The target is autophagy-related protein 8: MRSKFKDEHPFEKRRAEAERIRKKYDDRVPVICEKVEKSDIPVIDKKKYLVPADLTVGQFVYVIRKRIKLSSERAIFIFVDDVLPPTAALMSSIYEEHKDEDGFLYVTYSGENTFGDLEQYRLE

The starting nanobody, numbered sequentially along its chain, is: EVQLVESGGGVVQPGGSLRLSCAASGFTVGDYLMYWYRQAAGIERELIAAIFDGVPLDYVDSVKGRFTISRDNSENTMYLQMNSLRAEDTGLYYCARLVLRLDEELGSIHISISWGQGTLVTVSS

All structures, and all judgments of whether binding rises, falls or holds, are computed rather than measured.

The first mutant makes D31→N in CDR1 and S108→A in CDR3 of the starting binder, which serves as the baseline. D31 grazes target Y62, while S108 hydrogen-bonds to target R28 and rests on target L50. In the modelled complex, the mutant binds about as favorably as the baseline and is not kept. N31 stays peripheral and A108 retains only the L50 contact, suggesting that the serine's hydrogen bond is dispensable.

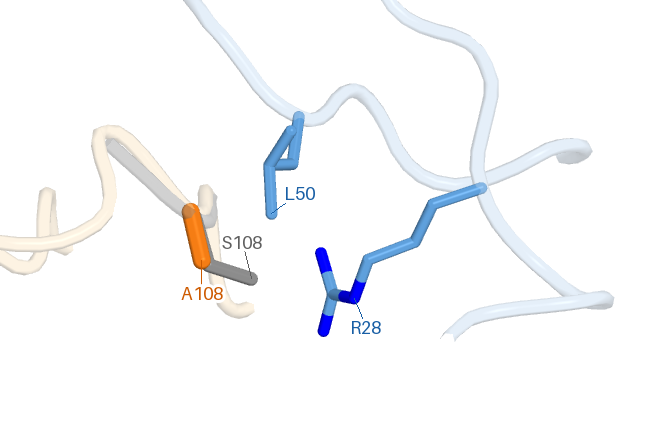
Binder S108→A beside target R28 and L50, with the old side chain gray, the new one orange and target residues blue. Dashes in these pictures mark polar contacts in a single prediction; a bond that most other predictions lack is treated as absent in the text.

P56→W in CDR2 accompanies L106→M in CDR3. P56 has no stable partner, and L106 only skims target Y25, K46 and L50. The binder bearing both is predicted to perform like the baseline, which stands. W56 lies against target V61 and T87, and M106 against target Y25 and L50, while binder S108 loses its hydrogen bond to target R28. The added nonpolar contact apparently brings no net benefit.

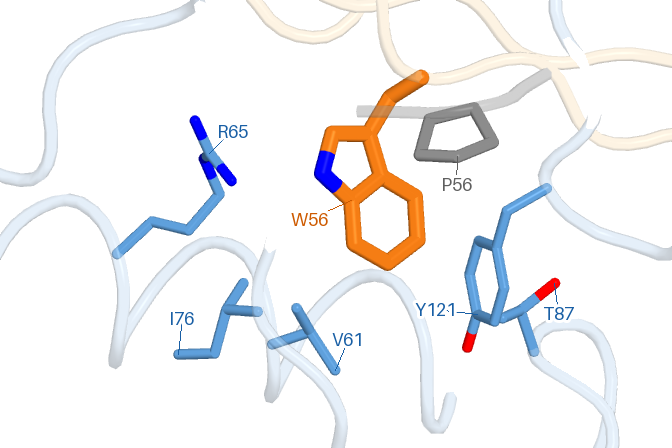
Binder P56→W with target V61, R65, I76, T87 and Y121, the old binder superposed on the new pose.

V55→D changes a CDR2 residue with no lasting contact, and G107→W a CDR3 residue whose backbone hydrogen-bonds to that of target L50. Under these mutations, the interface is expected to become neither stronger nor weaker, and the baseline is unchanged. D55 remains unengaged, while W107 preserves the backbone pairing and meets target K46, Y49 and R67. Binder L57 gains a backbone hydrogen bond to target T87 and binder D58 reaches target A88, but binder L102 leaves target R67. The tryptophan may largely trade one contact for another.

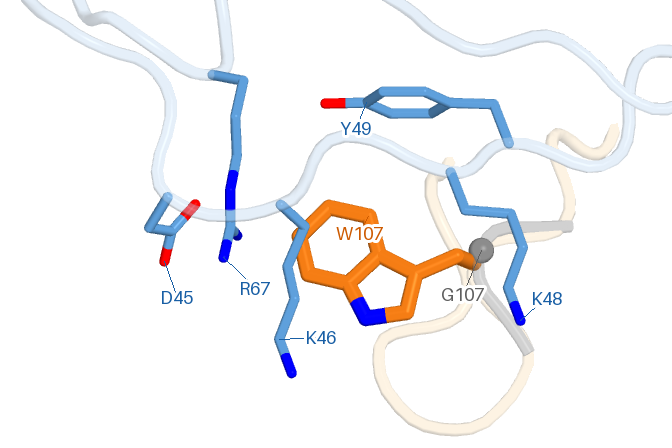
Binder G107→W with target D45, K46, K48, Y49 and R67.

V55→G and D58→N both lie in CDR2, where V55 is unengaged and D58 sits against target T87 and hydrogen-bonds to it. The mutant is predicted to bind about as well as the baseline and is set aside. G55 finds no partner, and N58 merely brushes target T87 and A88, so the lost bond probably contributes little.

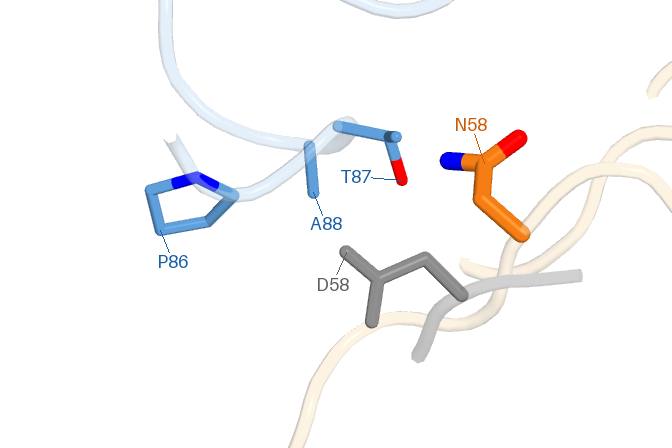
Binder D58→N with target P86, T87 and A88.

D58→S replaces the same partner of target T87, while L98→I alters a CDR3 residue resting on target Q59. The computed interaction keeps the strength of the baseline, and neither mutation is adopted. S58 and I98 make only glancing contact with those respective partners, which suggests that both sites tolerate a looser fit.

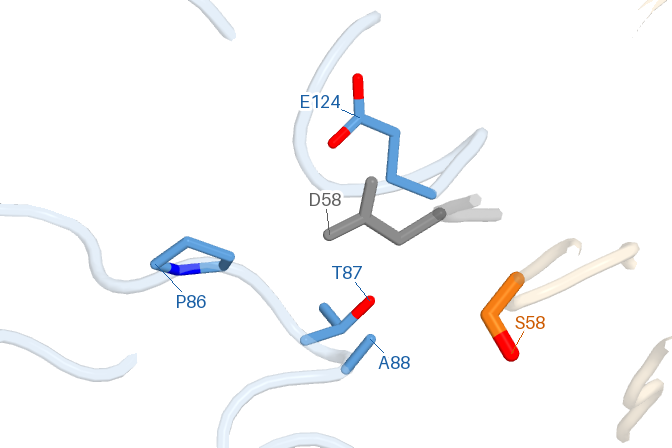
Binder D58→S with target P86, T87, A88 and E124.

D31→F is paired with D53→E in CDR2. D31 lies at the fringe of target Y62, and D53 against target S72. In simulations, the mutant is predicted to bind as favorably as the baseline, which remains in place. F31 makes no persistent contact, whereas the longer E53 adds a hydrogen bond to S72. That bond may do little more than replace one to water.

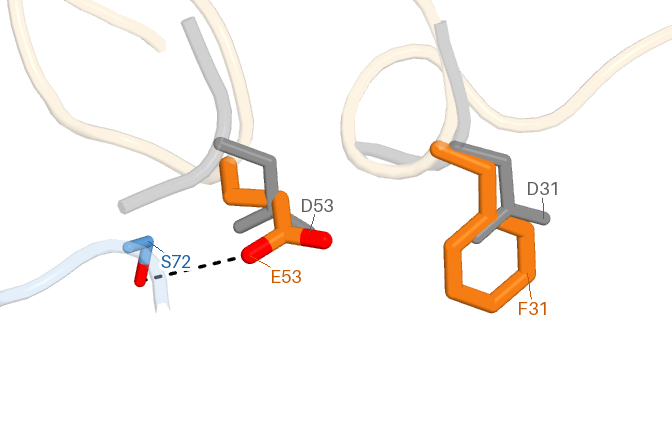
Binder D53→E and D31→F with target S72, the old binder superposed on the new pose.

L33→T in CDR1 comes with E104→R in CDR3. L33 leans on target Y62, and E104 forms a salt bridge with target R67 and a backbone hydrogen bond to target K46. This binder is predicted to perform like the baseline and is not carried forward. It sits in a different pose, with T33 just reaching target K66 and R104 holding no steady contact. The rearrangement may compensate for the losses, so the result says little about either position in the original pose.

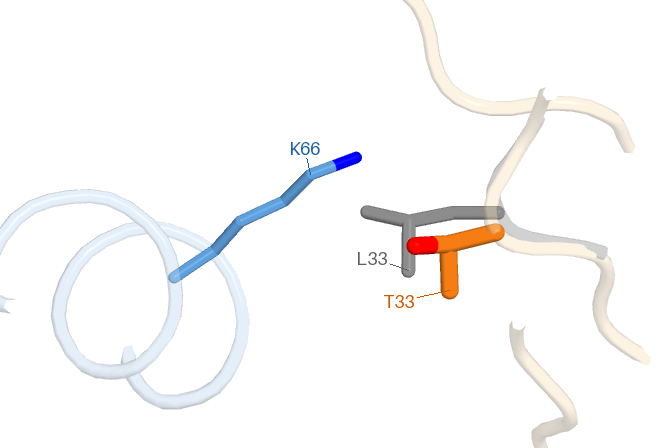
Binder L33→T with target K66, the old binder superposed on the new pose.

E104→Q neutralizes the partner of target R67, and G107→L adds a side chain where the binder's backbone pairs with target L50. The interface is expected to become far weaker, and the baseline stays. The complex cannot be modelled reliably, so contacts offer no explanation. Since mutants containing R104 or W107 are tolerated, neither loss of the acid nor added bulk seems sufficient; these particular side chains, or their combination, may be responsible.

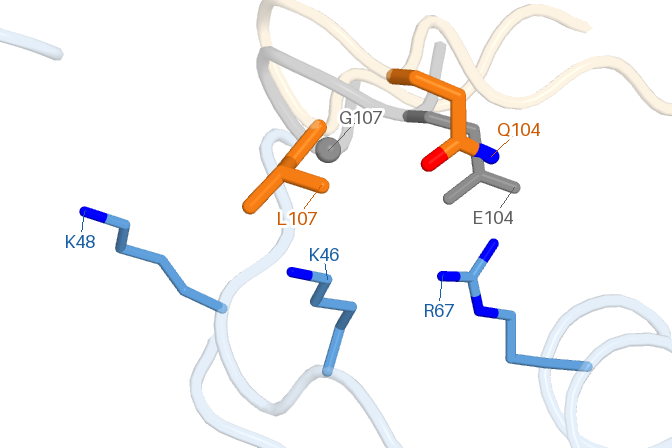
Binder G107→L and E104→Q with target K46, K48 and R67.

H110→N alone replaces a CDR3 histidine that hydrogen-bonds to target R28. The mutant is predicted to bind about as well as the baseline and does not replace it. N110 keeps the bond, plausibly because an amide oxygen can accept a hydrogen bond from arginine much as a ring nitrogen does.

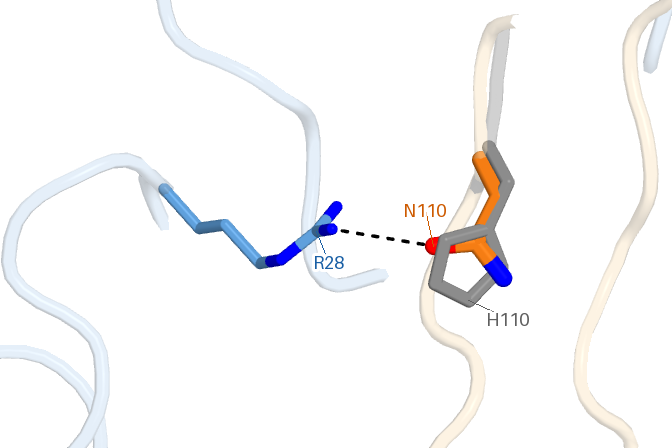
Binder H110→N with target R28.

D53→Q alters the neighbor of target S72, and I109→V shortens a CDR3 side chain nestled among target Y49, P52, L55, F60 and V63. The I109 backbone also hydrogen-bonds to target R28 and L50. The computed interaction loses strength against the baseline, and both mutations are dropped. No dependable pose emerges. Valine may underfill the hydrophobic pocket, although an effect of D53→Q cannot be excluded.

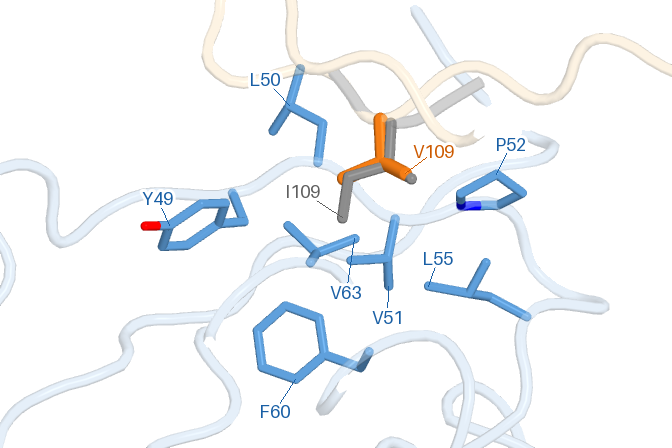
Binder I109→V with target Y49, L50, V51, P52, L55, F60 and V63.

L100→G removes a CDR3 side chain lying across Q59, Y62 and V63 of a target helix, while E104→R reverses the charge facing target R67. In simulations, the mutant is predicted to bind less favorably than the baseline and is discarded. Its placement is uncertain. Because E104→R is tolerated alongside L33→T, suspicion falls on the glycine, which would give up nonpolar contact and loosen the loop, but it is not tested alone.

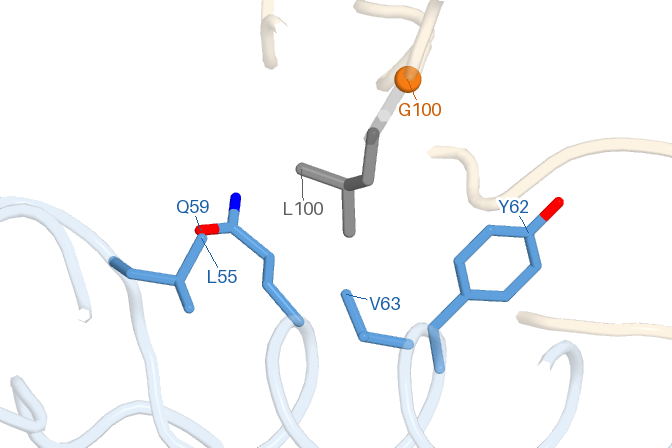
Binder L100→G with target L55, Q59, Y62 and V63, the mutant superposed on the earlier design's pose.

P56→R changes the unengaged CDR2 proline, and I111→K a CDR3 residue seated on target P52 and L55. The binder bearing both is predicted to outperform the baseline and becomes the new one. R56 meets target Y121. K111 lies along target D54, forming a salt bridge with it and hydrogen bonds to its backbone and to target Q59. Lysine seems well suited to this polar rim of the pocket, though either mutation could supply the gain.

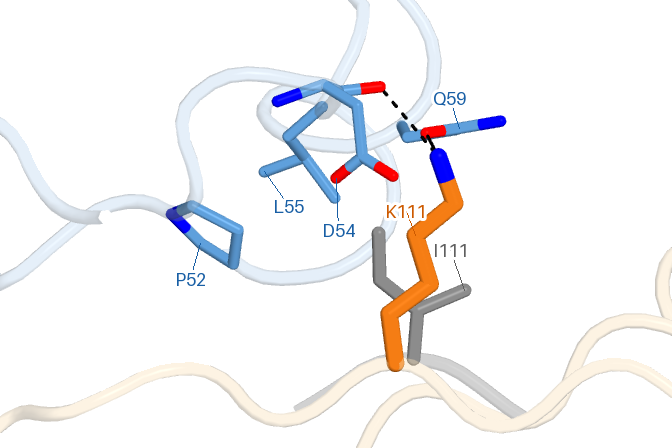
Binder I111→K with target P52, D54, L55 and Q59.

On this background, F52→D replaces a CDR2 aromatic ring that now rests on target Y62. The interface is expected to become stronger, and the mutation joins the baseline. D52 still contacts Y62, while neighboring binder D53 gains packing and a hydrogen bond with that tyrosine, plus a salt bridge with target K66. The gain belongs to this single mutation, but the mechanism may be indirect, with the smaller residue letting D53 settle against the target helix.

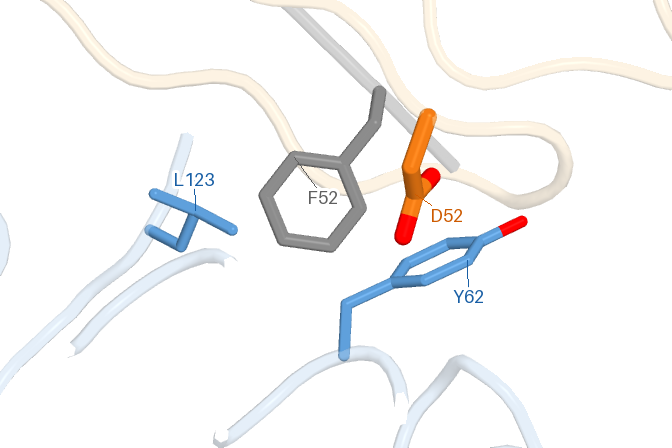
Binder F52→D with target Y62 and L123.

Y35→V in CDR1 is combined with S108→I. Y35 hydrogen-bonds to target Q59, and S108 bonds to target R28 while touching target L50. The mutant is predicted to bind more avidly than the baseline, and both mutations are carried forward. V35 has no stable contact, whereas I108 spreads across target Y25, R28 and L50. Binder E104 and K111 gain packing on target R67 and L55, respectively, and binder E105 gains a backbone hydrogen bond to target K46; binder H110 loses its bond to target R28. Nonpolar coverage around R28 may be worth more than the lost hydrogen bonds, but the two mutations are not separated.

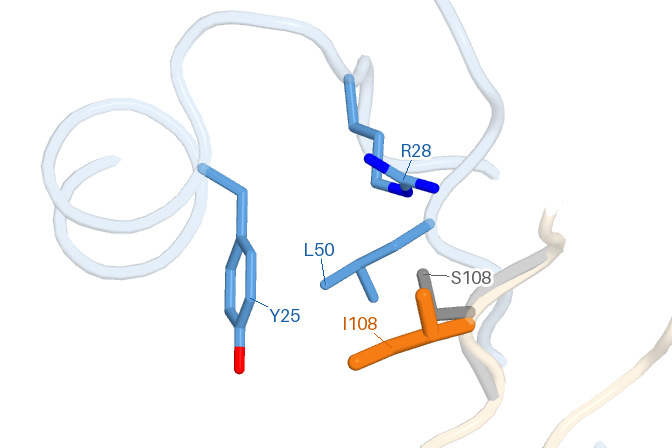
Binder S108→I with target Y25, R28 and L50.

L57→I changes a CDR2 residue with no persistent target contact. The modelled interaction keeps the strength of the baseline, which is retained. I57 is likewise unengaged. Binder R56 and K111 lose their packing on target R65 and L55, respectively, apparently at little cost.

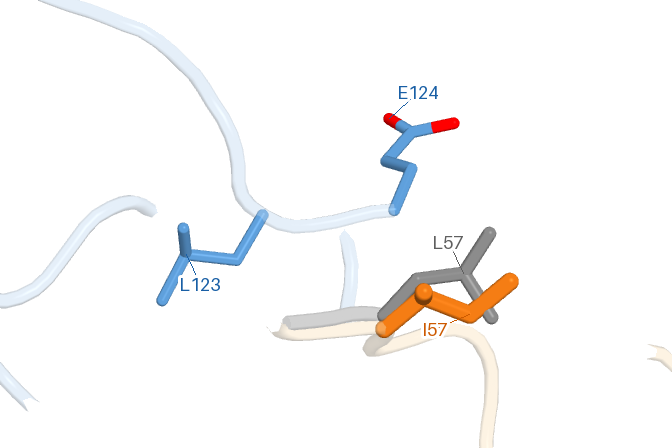
Binder L57→I with target L123 and E124.

L33→W enlarges a residue against target Y62, and I109→E puts an acid in place of the isoleucine enclosed by target P52, L55, F60 and V63. From simulations, the mutant is expected to bind far less favorably than the baseline and is rejected. No trustworthy pose is found. Burying a carboxylate in a nonpolar pocket would probably be costly, and the tryptophan may add its own penalty.

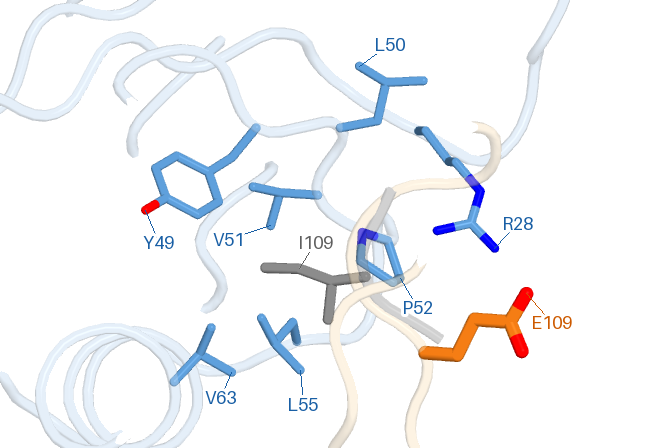
Binder I109→E with target R28, Y49, L50, V51, P52, L55 and V63.

L33→W is also paired with I108→T. L33 contacts target Y62, and I108 covers target Y25, R28 and L50. This binder is predicted to underperform the baseline by a wide margin, and neither mutation is kept. W33 presses on target G58, Q59 and Y62, T108 keeps R28 and L50 but loses Y25, and binder H110 regains its hydrogen bond to target R28. Both W33 mutants fare very poorly, hinting that the ring is too large here, although reduced nonpolar contact at position 108 may share the blame.

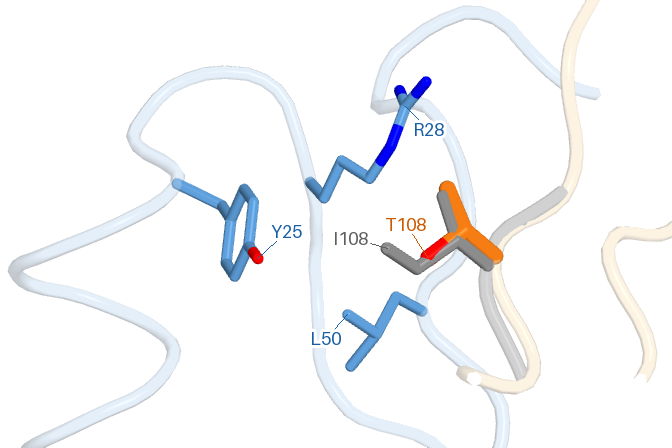
Binder I108→T with target Y25, R28 and L50.

The best design overall carries Y35→V, F52→D, P56→R, S108→I and I111→K. It has a confidently modelled interface and is predicted to bind far better than the starting nanobody. Its sequence is: EVQLVESGGGVVQPGGSLRLSCAASGFTVGDYLMVWYRQAAGIERELIAAIDDGVRLDYVDSVKGRFTISRDNSENTMYLQMNSLRAEDTGLYYCARLVLRLDEELGIIHKSISWGQGTLVTVSS

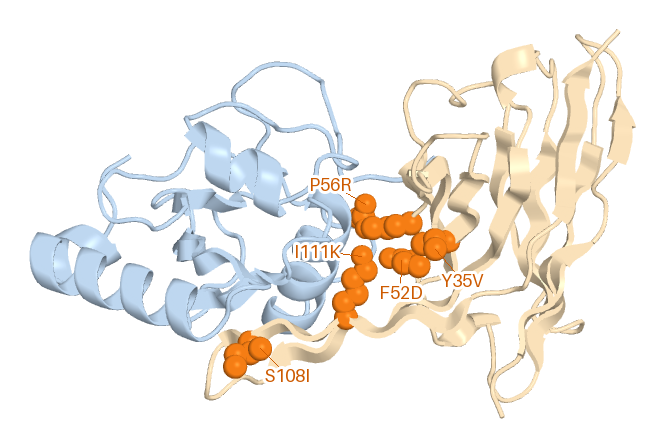
The whole final complex, with the target pale blue, the binder pale orange and the side chains that differ from the start as orange spheres.

The predictions favor an interface carried mainly by CDR3. The backbone at binder positions 107 and 109 pairs with target strand residue L50, and I109 fills the pocket formed by target P52, L55, F60 and V63. Nonpolar side chains flank this anchor: I108 on target Y25, R28 and L50, L100 on the target helix, and L102 on target Y49 and R67. At the rim, the favored design places complementary charges, with K111 beside target D54 and E104 against target R67. In CDR2, aspartate is preferred to phenylalanine at position 52, with D53 engaging target Y62 and K66. R56 and V35 accompany predicted gains, but their own contributions are unresolved.

Binder positions 31, 55, 57, 58 and 110 tolerate the substitutions tried, and extra contacts alone do not ensure better predicted binding. The predictions disfavor a smaller or charged residue at 109, glycine at 100, tryptophan at 33, threonine in place of I108, and Q104 together with L107, although each of these cautions rests on double mutants.